Biochemist: What is the target, and where is its site?

Structural biologist: It is an anti-anti-sigma factor from Oleiphilus sp. HI0079. The site combines helices and loops, with both hydrophobic and charged side chains. Every structure and outcome here is computed, not measured.

Biochemist: The target sequence is: MSQCKVLQADCSGVYILKLVGEVRLNACSTIDSVIEKISENPNFRSLVVDLSETDHLDSTTLGMLAKLAVKAKEKSHFLPSIVSTNPDVTRIVESMGFDSVFVITKEPIESEADLAELEQTPLQEDEMRQTVLNAHKVLMDINENNHDKFRDLVDALQGSDVVATKAS

Our starting nanobody, numbered sequentially along its chain, is: EVQLVESGGGLVQPGGSLRLSCTASGMTGYLLAMGWYRQAPGNQRELAATIPGSNSTNYADSVKGRFTISRDKNTVYLQMNSLKPEDTAVYYCHLIFYNSYYDLRQYWGQGTQVTVSS

Structure prediction before any mutation:
């Protein structure tokens, strides 16, 4: 069974994020840390997400990548790039409407930078639920098909504060 | 393999009460939420109530104050009081589950009929 690795490099403001293997919820806290790095980096220029060694992406990871793309676009003012050379992975990302969130490249990157592995931190129960909720809200905002697809999931996870409901 | 067993539906008169229950089994991983959706004839399925966390609940506006959702481990309950004819629907147990080896999954019960009629 493939292990999941998250690799990164910062090449003079060009941030490369590479996902290896079967990428699932376990990578989502690491992707959140990348969002923070981009937010805090005044020299940020662009983002490249490299999926050339990705075997699978779950919907939560896809939502987190979209969240990262939104942040990258806010900082750089243009769409970030995604590299997807596996037709099955390309089909997954295209089916989620990622052509409106990334510039999708189907050719491998001529490599380059020495990539460093990022440590993956386990999520606690409430963090898992919130991560899944937020990721799918971002997916829903991409297009109407995603909105319909994930509405029940998001509605089910979106609780209200019990104190607020009891205060009446 | 995840299995949902629902019970508690039936026929009641307006103003009556019913208590639905749903027990989930076969889960290895992490349970994110349990809840109840309902579907009346000719309508889209809608959320009635959900309990996504230990201190968090949410209700459709149409049932607030009349329905109460609660959970004991892998069993979710829906106490339905002051039932009205518009509450007539098939009620589906809904489960969101995350397995550390698999994708996020939604599971639906077979549905239990609730009929509110004089």

Each round modifies the reference, the best design so far. What do you predict for binder leucine 32 to lysine with threonine 50 to valine?

Structural biologist: Complex formation is predicted to be strongly disfavoured. In CDR1, Leu32 rests against target Arg129, whereas lysine only grazes target Glu125 and may be repelled by the arginine. In CDR2, valine keeps Thr50's contact with target Ala156 but lacks the hydroxyl that bonds to its backbone.

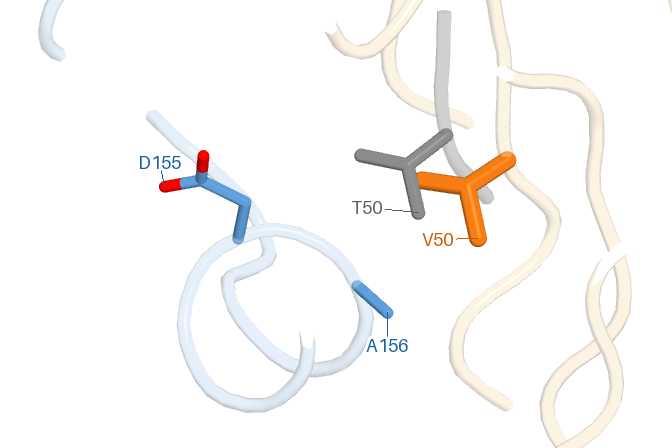
Threonine 50 to valine near target Asp155 and Ala156, with the old side chain gray, the new orange and target residues blue. These views use one predicted model apiece and draw its polar contacts as dashes; some don't hold up in repeat predictions, and the text doesn't count them.

Biochemist: How would you characterise leucine 32 to tyrosine with tyrosine 98 to leucine?

Structural biologist: Predicted binding is impaired. Tyr32 touches target Met128 as well as Arg129. In CDR3, Leu98 contacts target Leu25 and Met128 but loses tyrosine's hydrogen bond to the Leu25 backbone. Either substitution could be responsible.

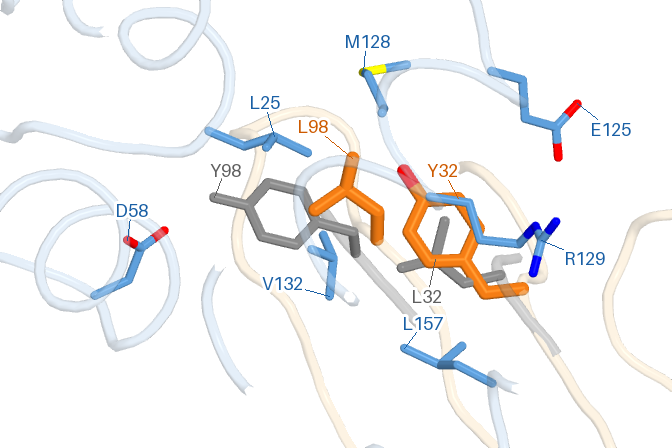
Leucine 32 to tyrosine and tyrosine 98 to leucine around target Leu25, Met128 and Arg129.

Biochemist: Does threonine 50 to aspartate with serine 56 to alanine strengthen binding?

Structural biologist: No, it is predicted to weaken it. Asp50 loses the hydrogen bond to target Ala156, and Ala56 gives up serine's contacts with target Gly159 and Ser160. Neither new side chain normally donates a hydrogen bond, which may explain this.

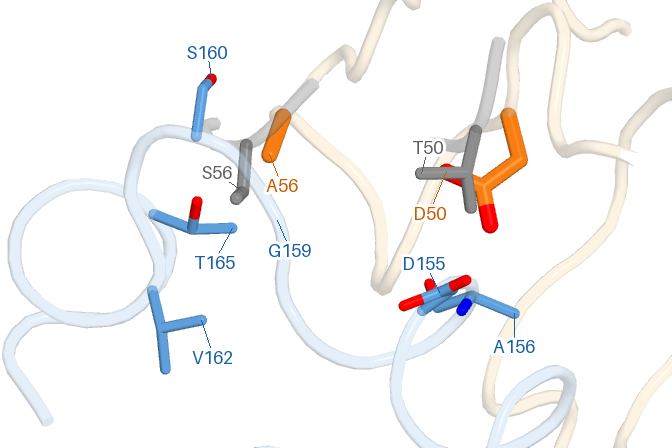
Threonine 50 to aspartate and serine 56 to alanine near target Ala156, Gly159 and Ser160.

Biochemist: What follows from threonine 50 to serine with isoleucine 96 to lysine?

Structural biologist: Complex formation is heavily disfavoured in the prediction, and no reliable pose emerges. Ile96 in CDR3 lies against target Leu153 and Leu157. Serine retains a hydroxyl, so I suspect the charge placed against those leucines.

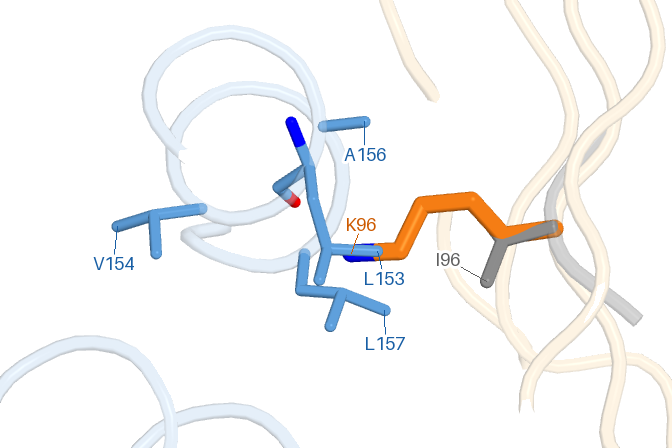
Isoleucine 96 to lysine, overlaid on the earlier pose, near target Leu153 and Leu157.

Biochemist: And serine 56 to threonine with leucine 104 to histidine?

Structural biologist: Modelled binding is impaired. Thr56 loses serine's hydrogen bond to target Ser160. In CDR3, His104 trades leucine's contact with target Val132 for His136, Phe150 and Leu153, so touching more residues need not help.

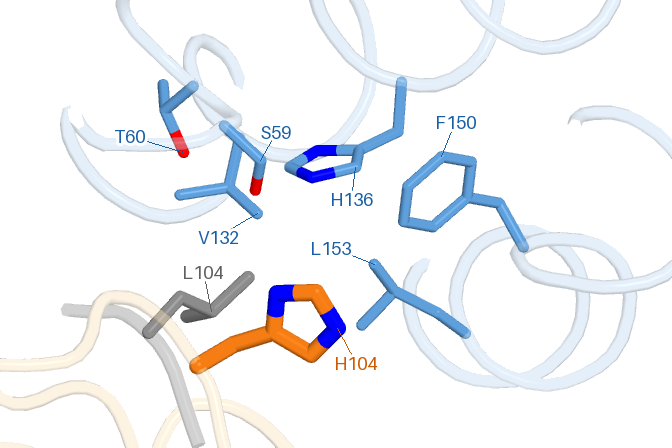
Leucine 104 to histidine among target Val132, His136, Phe150 and Leu153.

Biochemist: Is binding stronger with tyrosine 30 to lysine and tyrosine 102 to phenylalanine?

Structural biologist: No, predicted binding is comparable, so the reference stays. In CDR1, Tyr30 lies against target Glu125 and Met128, while lysine just brushes Met128. In CDR3, Phe102 settles against target Arg24 and Asn26, where tyrosine only skims Arg24. These changes may offset each other.

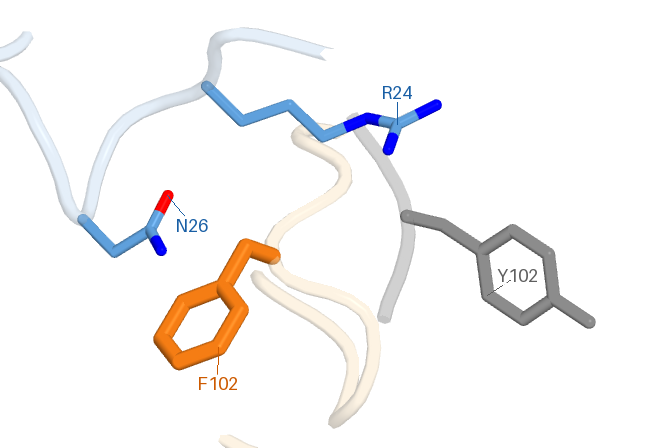
Tyrosine 102 to phenylalanine beside target Arg24 and Asn26, with the old binder overlaid on the new pose.

Biochemist: What do you expect from proline 52 to asparagine, serine 56 to asparagine and isoleucine 96 to leucine?

Structural biologist: Complex formation is predicted to be essentially unaffected. Position 52 in CDR2 moves from target Leu157 to Arg129, and Asn56 keeps target Gly159 but loses the Ser160 hydrogen bond. Leu96 still meets both target leucines, as suits a similar hydrophobe.

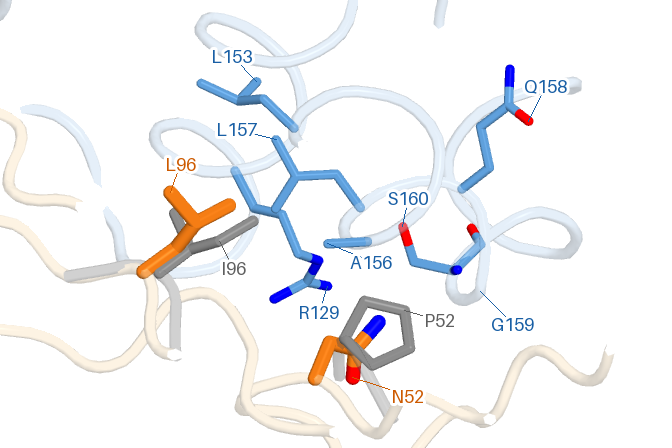
Proline 52 to asparagine and isoleucine 96 to leucine near target Arg129, Leu153 and Leu157.

Biochemist: How about leucine 32 to arginine with isoleucine 96 to glycine?

Structural biologist: Predicted binding is severely impaired, with no trustworthy placement. Arginine would bring like charge towards target Arg129, and glycine removes the side chain covering target Leu153 and Leu157. Either could plausibly undo the interface.

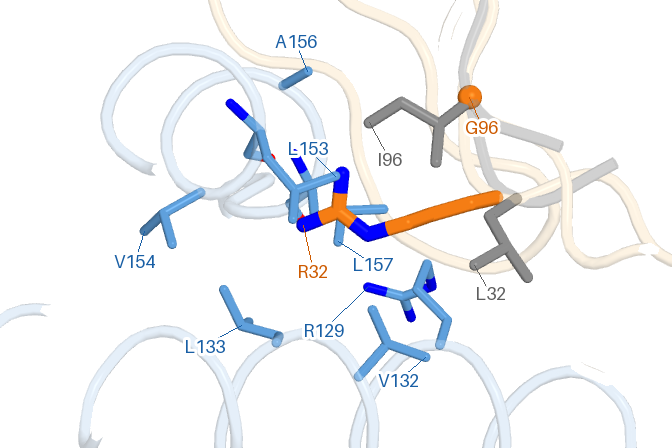
Leucine 32 to arginine and isoleucine 96 to glycine, overlaid on the earlier pose, near target Arg129, Leu153 and Leu157.

Biochemist: Does asparagine 58 to aspartate with tyrosine 98 to phenylalanine bind more strongly?

Structural biologist: No, more weakly in the model. Binder Asn58 in CDR2 hydrogen-bonds to the backbone of target Gln158, which aspartate hardly reaches. Phe98 loses the hydrogen bond to target Leu25 but contacts Leu25, Met128 and Val132.

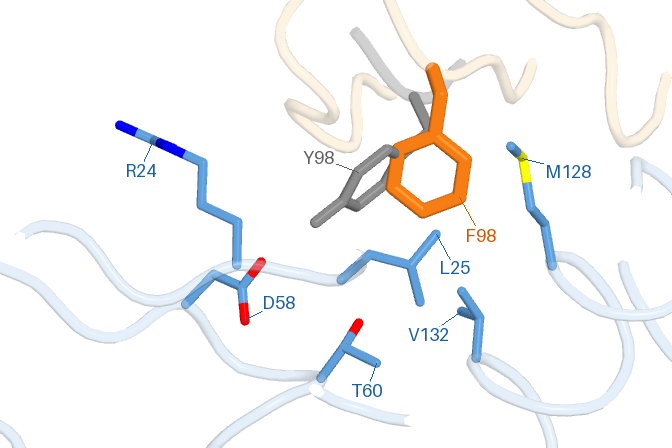
Tyrosine 98 to phenylalanine among target Leu25, Met128 and Val132.

Biochemist: And tyrosine 30 to lysine with tyrosine 98 to phenylalanine?

Structural biologist: Complex formation is predicted to be about as favourable as before. Lys30 keeps target Met128 but not Glu125, and Phe98 makes the same hydrophobic contacts as last round. Tyr98's hydroxyl therefore seems dispensable, pointing to binder Asp58 as that round's likelier problem.

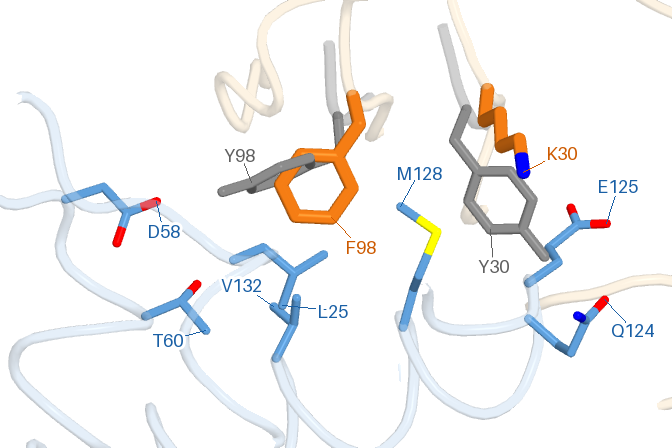
Tyrosine 30 to lysine and tyrosine 98 to phenylalanine near target Leu25, Glu125 and Met128.

Biochemist: What is the outcome of serine 54 to asparagine with leucine 104 to threonine?

Structural biologist: Predicted binding improves, and this becomes the reference. Position 54 in CDR2 makes no lasting contact either way, and Thr104 only skims target Val132, Thr60 and Leu153. The backbones of binder Leu32 and Ser100 gain hydrogen bonds to target Arg129 and Arg24 respectively, so the benefit may be indirect.

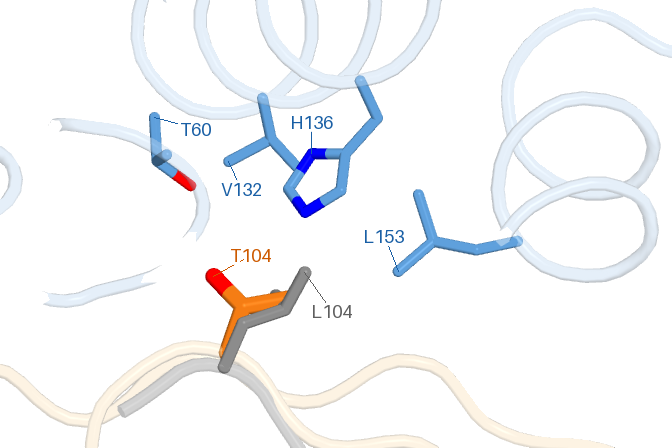
Leucine 104 to threonine near target Thr60, Val132 and Leu153.

Biochemist: Is binding stronger with threonine 50 to lysine, asparagine 54 to arginine and aspartate 103 to asparagine?

Structural biologist: No, it is predicted to be far weaker, without a dependable pose. Lysine removes the hydroxyl bonded to target Ala156, while Asn103 in CDR3 cannot keep aspartate's salt bridge to target Arg24. Asn54 has no steady contact to lose. The culprit remains uncertain.

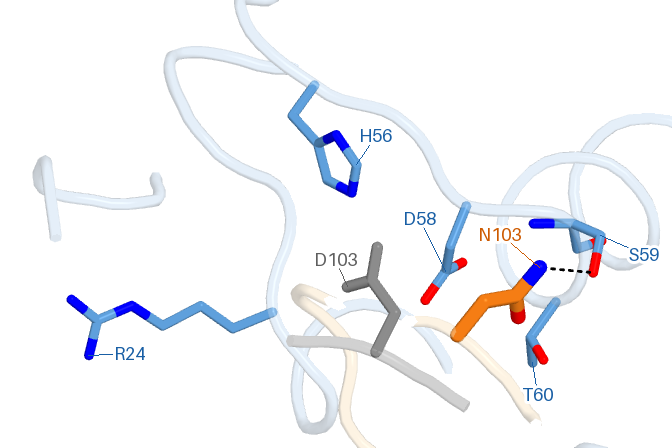
Aspartate 103 to asparagine near target Arg24, His56 and Asp58.

Biochemist: What would tyrosine 30 to arginine, alanine 33 to threonine and asparagine 54 to glutamine do?

Structural biologist: They are predicted to disfavour complex formation strongly. Arg30 keeps target Met128 but loses Glu125, and Gln54 stays unengaged. In CDR1, Thr33 presses on target Ala156 and Leu157, which alanine only brushes, and bonds to the Ala156 backbone. Binder Leu32 and Asn58 lose hydrogen bonds, perhaps through crowding, but the contacts hardly explain so large a drop.

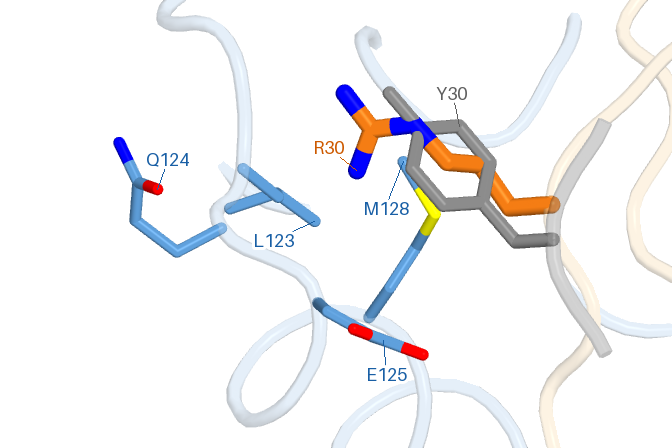
Tyrosine 30 to arginine beside target Glu125 and Met128.

Biochemist: How does tyrosine 98 to arginine with tyrosine 101 to histidine fare?

Structural biologist: Computed binding is impaired. Arg98 still contacts target Leu25 and Met128, but its charge probably suits them poorly. His101 in CDR3 loses most of tyrosine's contact with target Met1, and the binder Ser100 hydrogen bond disappears.

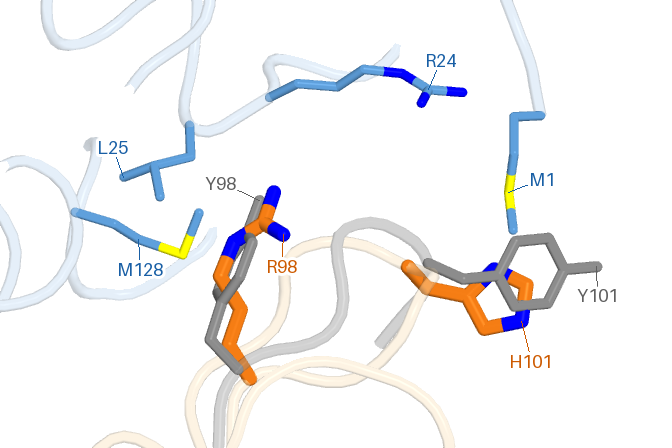
Tyrosine 98 to arginine and tyrosine 101 to histidine near target Met1, Leu25 and Met128.

Biochemist: Does glycine 53 to serine with tyrosine 101 to aspartate bind more strongly?

Structural biologist: Yes, according to the prediction, and both are carried forward. Ser53 in CDR2 grazes target Glu125 and Asp126 besides Arg129. Asp101 leaves target Met1 for the edge of Arg24, possibly a helpful charge pairing. Binder Ala33 settles onto target Ala156 and Leu157, and Asn54 bonds to target Asp161, although other hydrogen bonds are lost.

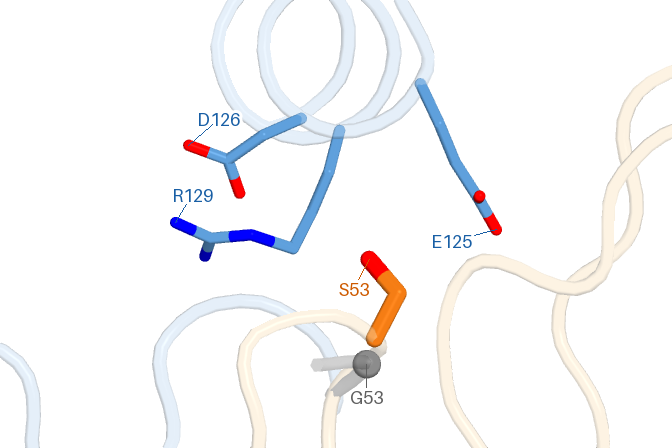
Glycine 53 to serine near target Glu125, Asp126 and Arg129.

Biochemist: What about isoleucine 96 to valine, tyrosine 98 to leucine and aspartate 103 to glutamate?

Structural biologist: Complex formation is predicted to be favoured, giving a new reference. Val96 and Leu98 preserve their predecessors' hydrophobic contacts. Glu103 keeps the salt bridge to target Arg24 and leaves His56 and Asp58, perhaps easing repulsion from the latter. Binder Tyr102 gains target Leu25 and Asn26. Leu98's presence here also casts suspicion on Tyr32 in the earlier pairing.

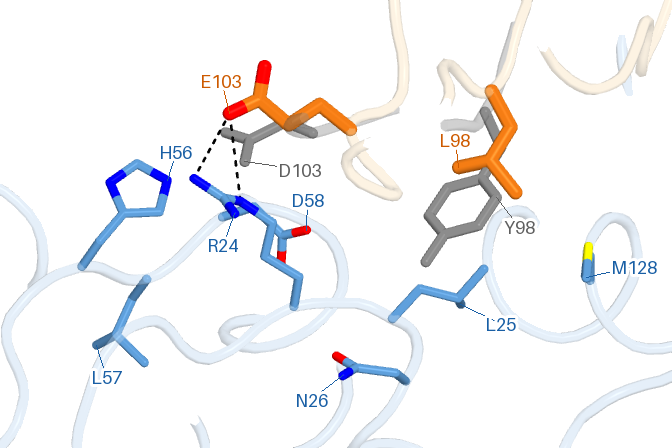
Aspartate 103 to glutamate and tyrosine 98 to leucine near target Arg24, Leu25, Asp58 and Met128.

Biochemist: And asparagine 99 to aspartate with threonine 104 to proline?

Structural biologist: Predicted binding is about unchanged, so neither is kept. Position 99 in CDR3 remains unengaged, while Pro104 adds target Leu153 to Val132. Binder Glu103 loses its salt bridge, but new contacts from Asp101 and Tyr102 to target Arg24 may compensate.

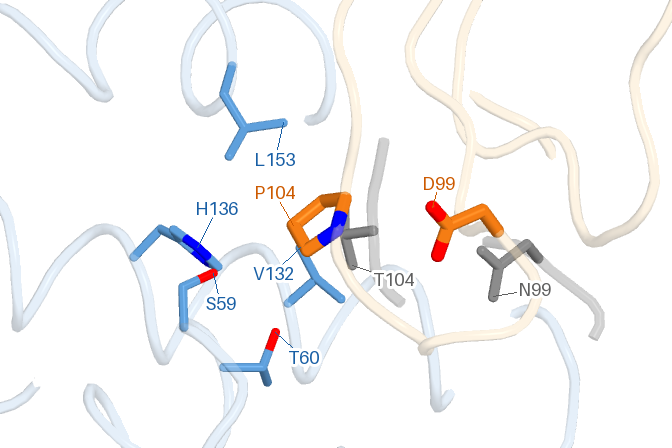
Asparagine 99 to aspartate and threonine 104 to proline, with target Val132 and Leu153.

Biochemist: Is binding stronger with threonine 50 to leucine and aspartate 101 to tyrosine?

Structural biologist: No, it is modelled as weaker. Leu50 touches target Asp155 and Ala156 but forfeits the backbone hydrogen bond. Tyr101 skims target Arg24 as aspartate does, without the complementary charge. Both losses may matter.

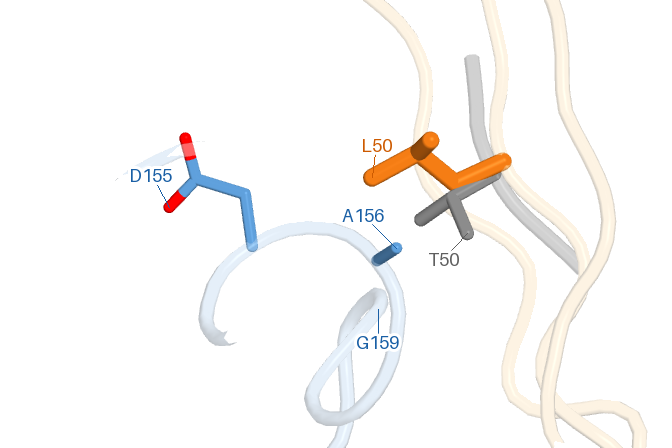
Threonine 50 to leucine near target Asp155 and Ala156.

Biochemist: Which design is best overall?

Structural biologist: The one carrying Ser53, Asn54, Val96, Leu98, Asp101, Glu103 and Thr104. It has a confidently modelled interface and is predicted to bind far better than the start: EVQLVESGGGLVQPGGSLRLSCTASGMTGYLLAMGWYRQAPGNQRELAATIPSNNSTNYADSVKGRFTISRDKNTVYLQMNSLKPEDTAVYYCHLVFLNSDYETRQYWGQGTQVTVSS

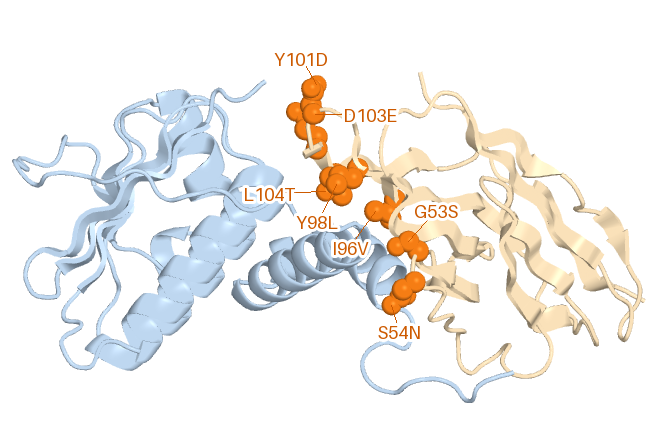
The final complex, with the target pale blue, the binder pale orange and side chains differing from the start as orange spheres.

Biochemist: So what does this target want from a binder?

Structural biologist: The predictions favour a hydrophobic centre: an aliphatic residue at binder position 96 against target Leu153 and Leu157, leucine or an aromatic at 98 against target Leu25 and Met128, and leucine at 32 against target Arg129, Val132 and Leu157.

Around it, they favour binder Thr50, Ser56 and Asn58 hydrogen-bonding along target Ala156 to Ser160, and an acidic residue at 103 facing target Arg24. Framework Tyr37, Arg45 and Trp108 engage target Asp152, though no round tests them.

Substitutions always come in groups, so individual blame is inferred. Still, the predictions argue against positive charge at binder positions 32, 96 and 98, glycine at 96, aspartate at 58, and replacing Thr50, which fares worse in every combination tried.